Q: The target is flagellar protein FliT from Bacillales, possibly just one domain: MGHVLDLFQDLINECTSVQEEIHKLNSLESDLKTKKLVLQSAANLSSNQSDIEYFHSEIQKVYIEQQRVTKEKAQQQMRYRDLVRRVNVIETVAKQFEQKE

The starting antibody Fv is: VH: EVQLQQSGAELVKPGASVKISCKASGYTSDFDSFNWVKQSRGKSLEWIGYIDPRDGEANYNQRFKGKATLTVDKSSSTAYIQLNSLTSEDSAVYYCARSLSPPASILQYWGQGTSVTVSS VL: DIVMTQTTSSLSASLGDRVTISCRASQDISNRLNWYQQKPDGTVKLLLYYASSLHSGVPSRFSGSGSGTDYSLTISNLEPEDIATYYCQQFNSDPLTFGGGTKLEIK

How does it sit?

A: It lies across the target's helices. HC Phe31 rests on target Arg81 and Val84, LC Tyr50 covers target Leu5 and Phe8, and LC Arg32 pairs with target Glu91 and Glu98. Every structure and binding outcome here is computed, not measured. HC and LC mark the heavy and light chains, each numbered sequentially; unlabelled residues belong to the target.

Q: What happens with HC Thr28→Leu and HC Phe31→Tyr?

A: The pair is predicted to be harmless but no help, so the start remains the working design. Neither residue at HC 28 keeps a target contact, and tyrosine preserves the ring lying against Arg81 and Val84.

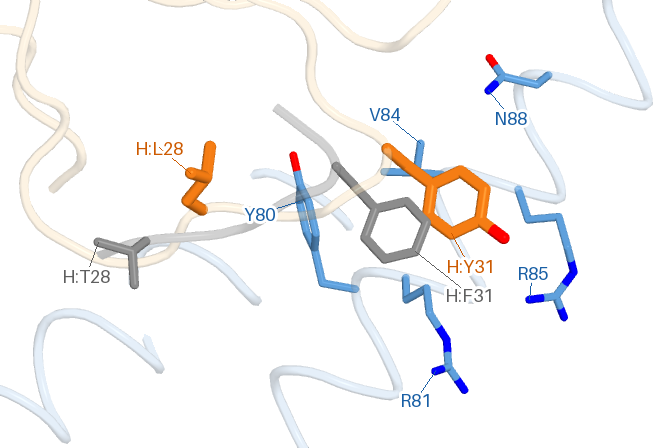
HC Phe31→Tyr and HC Thr28→Leu, old side chains gray and new orange, with target Tyr80, Arg81 and Val84 in blue. Here and below, any dashes link polar atoms that lie close in one sampled model; only those that persist from model to model count as bonds in the text.

Q: And LC Arg32→Ala, LC Tyr49→Leu and LC Ser53→Gln?

A: This mutant ranks far worse and cannot be placed reliably. The old residues supply salt bridges to Glu91 and Glu98, packing against Ile12, and hydrogen bonds to Asn13 and Gln9. Losing any could matter.

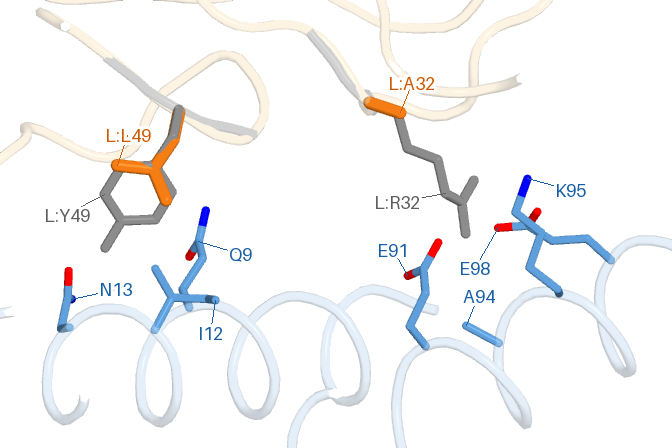
LC Arg32→Ala and LC Tyr49→Leu on the earlier pose, with target Ile12, Asn13, Glu91 and Glu98.

Q: What about HC Pro102→Thr with LC Tyr50→Ser?

A: Computed binding goes down sharply, leaving no trustworthy pose. The proline only grazes Asn88, whereas the tyrosine covers Leu5 and Phe8 and hydrogen-bonds to Glu91. Serine is probably too small for both jobs.

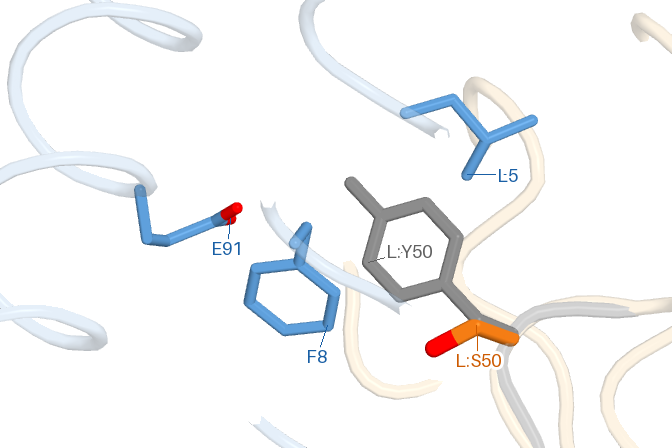
LC Tyr50→Ser on the earlier pose, with target Leu5, Phe8 and Glu91.

Q: HC Gly26→Asp with LC Ser53→Leu?

A: These are predicted to be helpful, and both enter the working design. Aspartate rests against His23, replacing a backbone hydrogen bond to Asn26. Leucine trades a hydrogen bond to Gln9 for nonpolar contact with Leu5. The new packing may outweigh contacts lost elsewhere with Ile22 and Asn13.

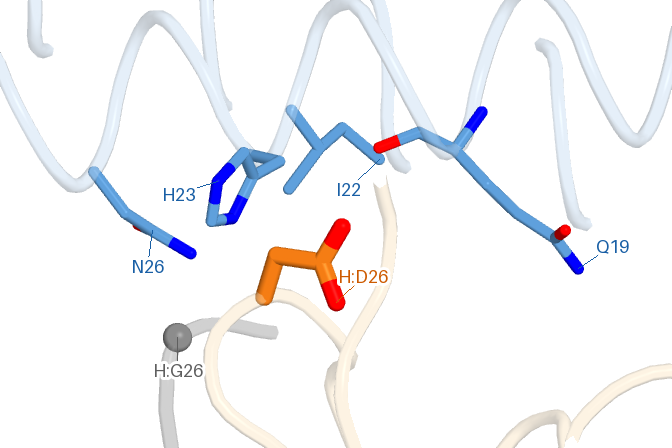
HC Gly26→Asp, with target His23 and Asn26.

Q: How about HC Asp26→Glu, LC Arg32→Lys and LC Ser56→Tyr?

A: The mutant ranks far worse, its placement uncertain. Charges are preserved, but lysine may not bridge Glu91 and Glu98 as arginine's broad tip does. Bulkier residues near His23 and Thr16 could also interfere.

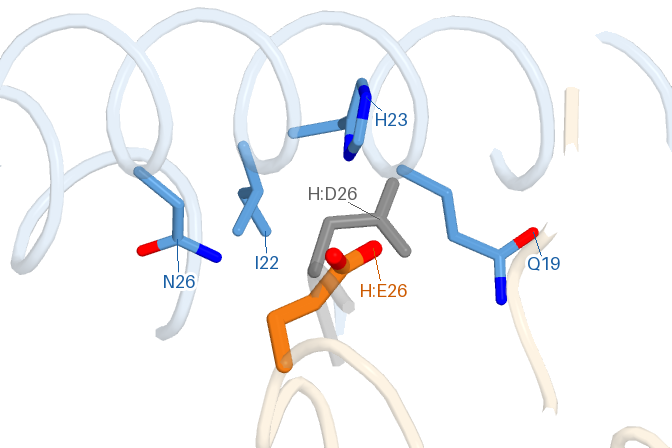
HC Asp26→Glu, with target His23 and Asn26.

Q: HC Asp32→Met, HC Arg98→Thr and HC Ser101→Asp?

A: They are predicted to be very harmful, and no dependable pose emerges. Methionine gives up the carboxylate that hydrogen-bonds to Tyr80, and a charge arrives where serine brushes Val84 and Asn88. The arginine has no lasting target contact but might support its loop.

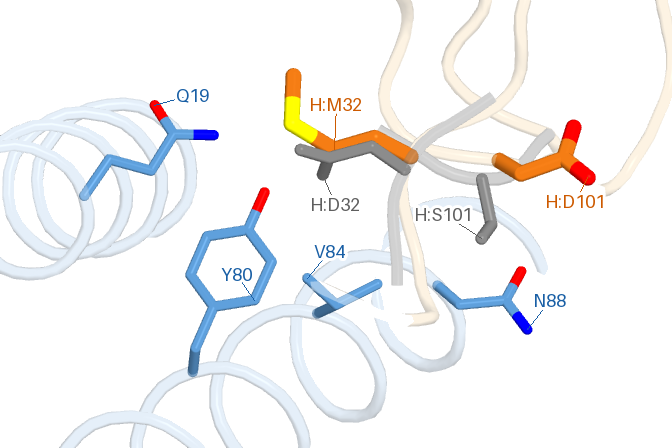
HC Asp32→Met and HC Ser101→Asp, with target Tyr80, Val84 and Asn88.

Q: What do HC Pro103→His and LC Ser52→Met do?

A: Computed binding goes down. Proline fits against Asn88 and Glu91, while histidine merely skims Glu91; methionine loses a faint touch on Leu5. Despite new HC contacts elsewhere, LC bonds to Glu91 and Lys95 disappear, which may explain the decline.

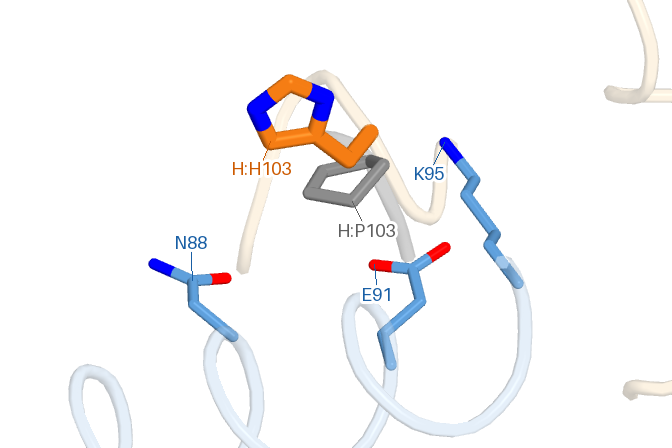
HC Pro103→His, with target Asn88, Glu91 and Lys95.

Q: And HC Ala104→Val with LC Asn31→Tyr?

A: This ranks better and becomes the working design. Valine settles against Val87 and Glu91, apparently filling space that alanine leaves open. Tyrosine reaches Met1, where asparagine holds nothing, and hydrogen bonds to Asn88 and Glu98 form nearby. Either change could be responsible.

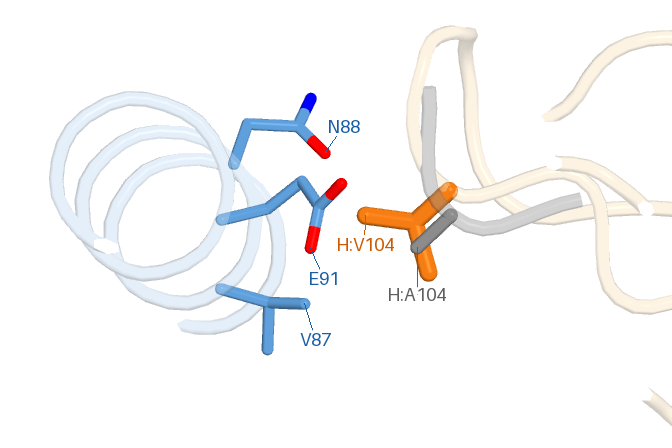
HC Ala104→Val, with target Val87, Asn88 and Glu91.

Q: HC Asp32→Glu with LC Leu53→Val?

A: The pair is predicted to be harmful. Glutamate keeps the Tyr80 hydrogen bond and adds one to Gln19, but the shorter valine loses Leu5. That packing may count for more than the extra bond.

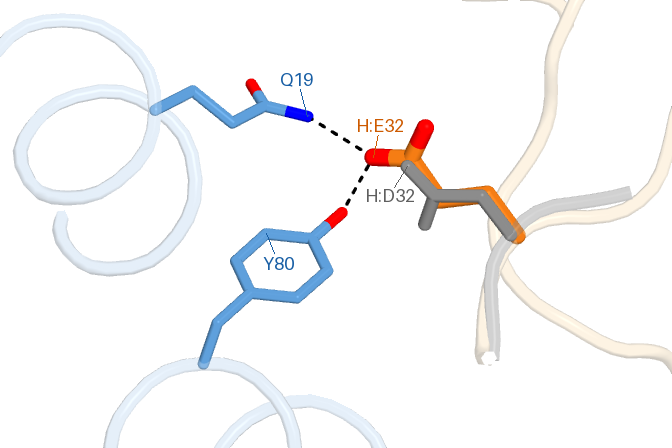
HC Asp32→Glu, with target Gln19 and Tyr80.

Q: What about HC Asp30→Asn and LC Tyr50→Met?

A: Computed binding drops steeply, with no credible pose. Asparagine cannot keep aspartate's salt bridge to Arg81. Methionine lacks both the ring that covers Leu5 and Phe8 and the hydroxyl that reaches Glu91. Both losses are plausible causes.

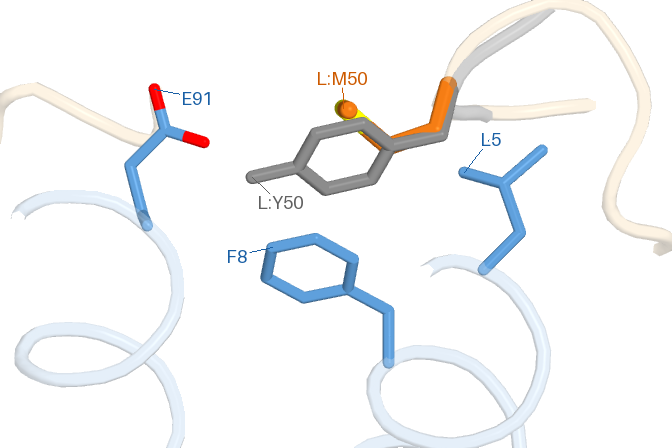
LC Tyr50→Met on the earlier pose, with target Leu5, Phe8 and Glu91.

Q: LC Arg32→His with LC Asn92→Glu?

A: This mutant ranks worse. Histidine offers a hydrogen bond to Glu91 in place of salt bridges to Glu91 and Glu98. The new glutamate pairs with Lys95 but sits near the like-charged Glu98, so it probably compensates poorly.

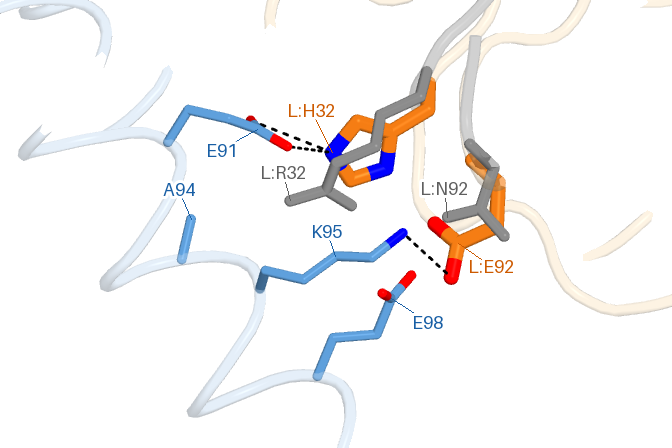
LC Arg32→His and LC Asn92→Glu, with target Glu91, Lys95 and Glu98.

Q: How do HC Thr28→Ile, HC Pro102→Gly and LC Tyr31→Val fare?

A: Computed binding goes up, and the working design takes all three. Their own contacts do not explain it: isoleucine loses threonine's packing against Gln19, Ile22 and Tyr80, valine loses Met1, and glycine, like proline, just brushes Asn88. Glycine's flexibility might permit the new backbone hydrogen bond from HC Ser101 to Asn88. LC Asn92 also gains a bond to Lys95.

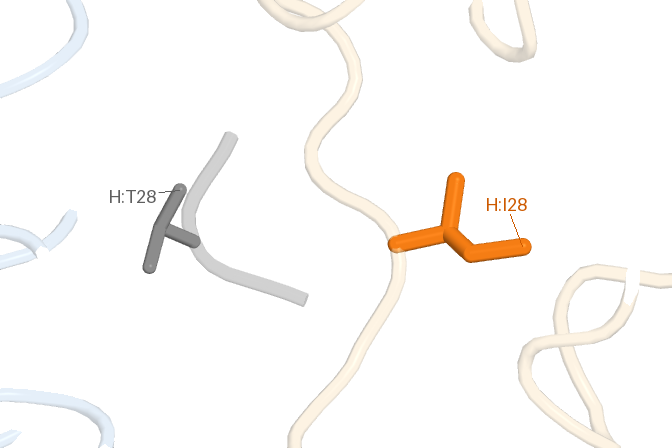
HC Thr28→Ile, with the old binder laid onto the new pose and no target residue close enough to draw.

Q: HC Asp26→His with HC Ser29→Met?

A: The ranking holds about level, so neither is kept. Histidine loses aspartate's hydrogen bond to His23, while methionine lies against Gln19, Ile22 and Tyr80, reaching well beyond serine. The effects may cancel.

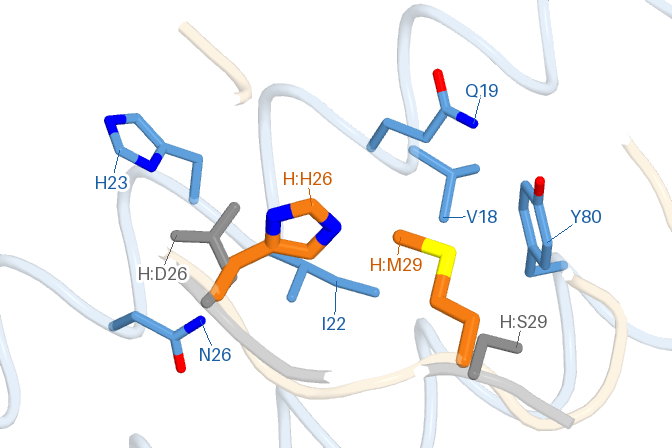
HC Asp26→His and HC Ser29→Met, with target Gln19, Ile22, His23 and Tyr80.

Q: And HC Asp26→Asn with HC Phe31→Tyr?

A: They are predicted to be harmless, without enough gain to be adopted. Asparagine still leans on His23, minus the hydrogen bond and the Asn26 contact. Tyrosine loses Val84 but keeps Tyr80 and Arg81, suggesting that either ring serves.

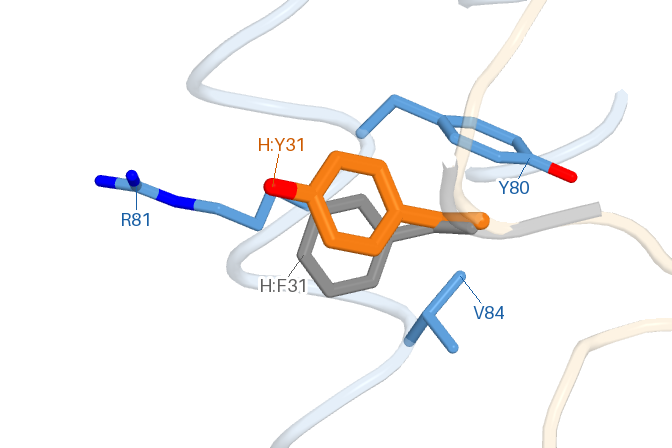
HC Phe31→Tyr, with target Tyr80, Arg81 and Val84.

Q: What about HC Asp26→Gly, HC Val104→Ala and LC Leu53→Ser?

A: Restoring these starting residues ranks worse. Their contacts with His23, Glu91 and Leu5 vanish, and that with Val87 fades. The larger side chains seem to matter as a group, even though LC Tyr49 now picks up Gln9 and Asn13.

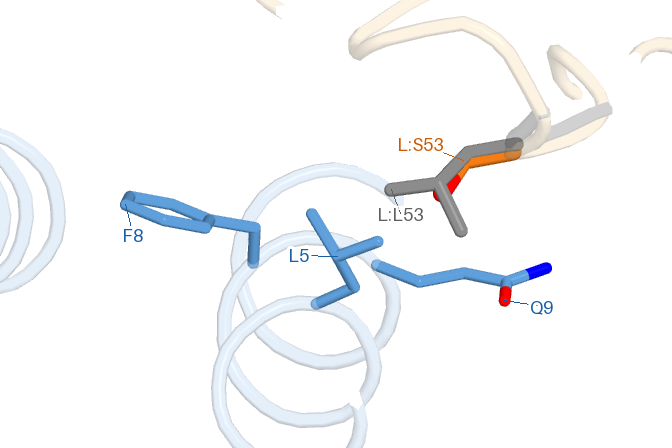
LC Leu53→Ser, with target Leu5, Phe8 and Gln9.

Q: HC Asp32→Ala, HC Tyr109→His and LC Tyr49→Val?

A: The combination is predicted to be severely harmful, and its pose is unresolved. Alanine cannot replace aspartate's hydrogen bond to Tyr80, and valine may fall short of Ile12. HC Tyr109 only grazes Thr16, making it a less obvious cause.

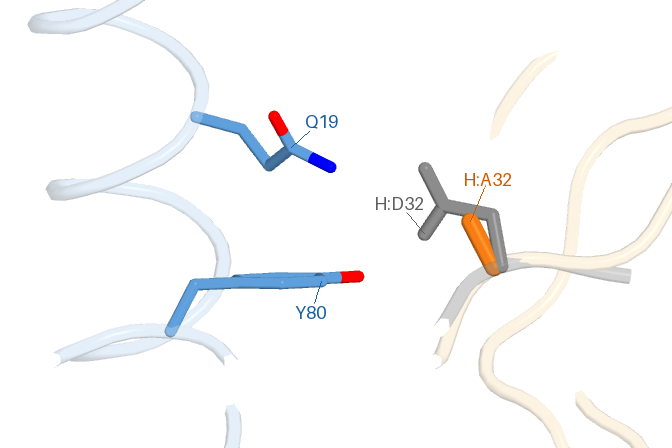
HC Asp32→Ala on the earlier pose, with target Gln19 and Tyr80.

Q: HC Ser101→Ile with HC Ile106→Val?

A: Computed binding is essentially unchanged, and the working design stays. HC 101 bonds to Asn88 through its backbone, which isoleucine preserves, and valine gives up only a marginal contact with Ile12.

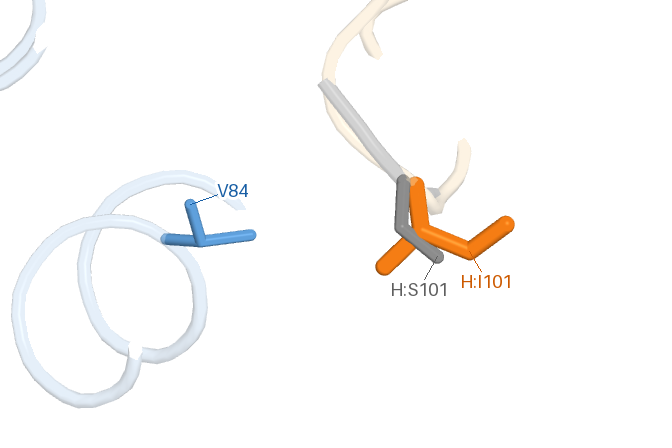
HC Ser101→Ile, with target Val84.

Q: Which design ranks best overall?

A: The one carrying HC Gly26→Asp, HC Thr28→Ile, HC Pro102→Gly, HC Ala104→Val, LC Asn31→Val and LC Ser53→Leu. It ranks far better than the start, with moderate confidence in its predicted interface: VH: EVQLQQSGAELVKPGASVKISCKASDYISDFDSFNWVKQSRGKSLEWIGYIDPRDGEANYNQRFKGKATLTVDKSSSTAYIQLNSLTSEDSAVYYCARSLSGPVSILQYWGQGTSVTVSS VL: DIVMTQTTSSLSASLGDRVTISCRASQDISVRLNWYQQKPDGTVKLLLYYASLLHSGVPSRFSGSGSGTDYSLTISNLEPEDIATYYCQQFNSDPLTFGGGTKLEIK

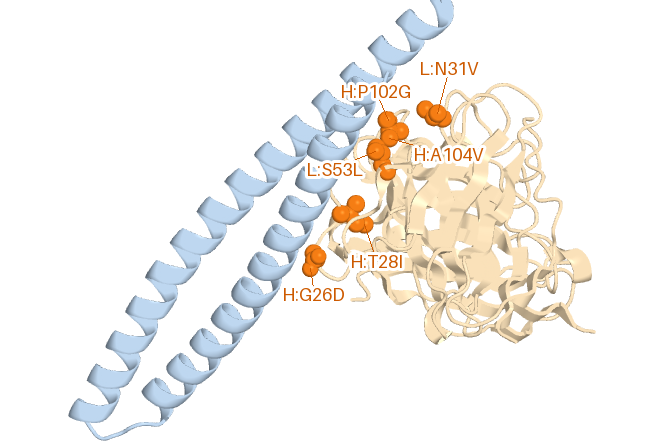
The whole final complex, target pale blue and binder pale orange, with side chains that differ from the start as orange spheres.

Q: What does this target want from a binder?

A: The predictions favor arginine at LC 32 to bridge Glu91 and Glu98, tyrosine at LC 50 to span Leu5, Phe8 and Glu91, and aspartate at HC 32 to hydrogen-bond with Tyr80. Around these they favor close packing: an aromatic ring at HC 31 against Tyr80 and Arg81, LC Tyr49 on Ile12, LC Leu53 on Leu5, HC Pro103 on Asn88 and Glu91, and HC Val104 on Val87.

They disfavor mutants that replace LC Arg32, HC Asp32 or HC Pro103, remove the rings at LC 49 and LC 50, or shorten LC Leu53, even when a swap looks conservative. Since every mutant combines changes, each single-position preference remains an inference.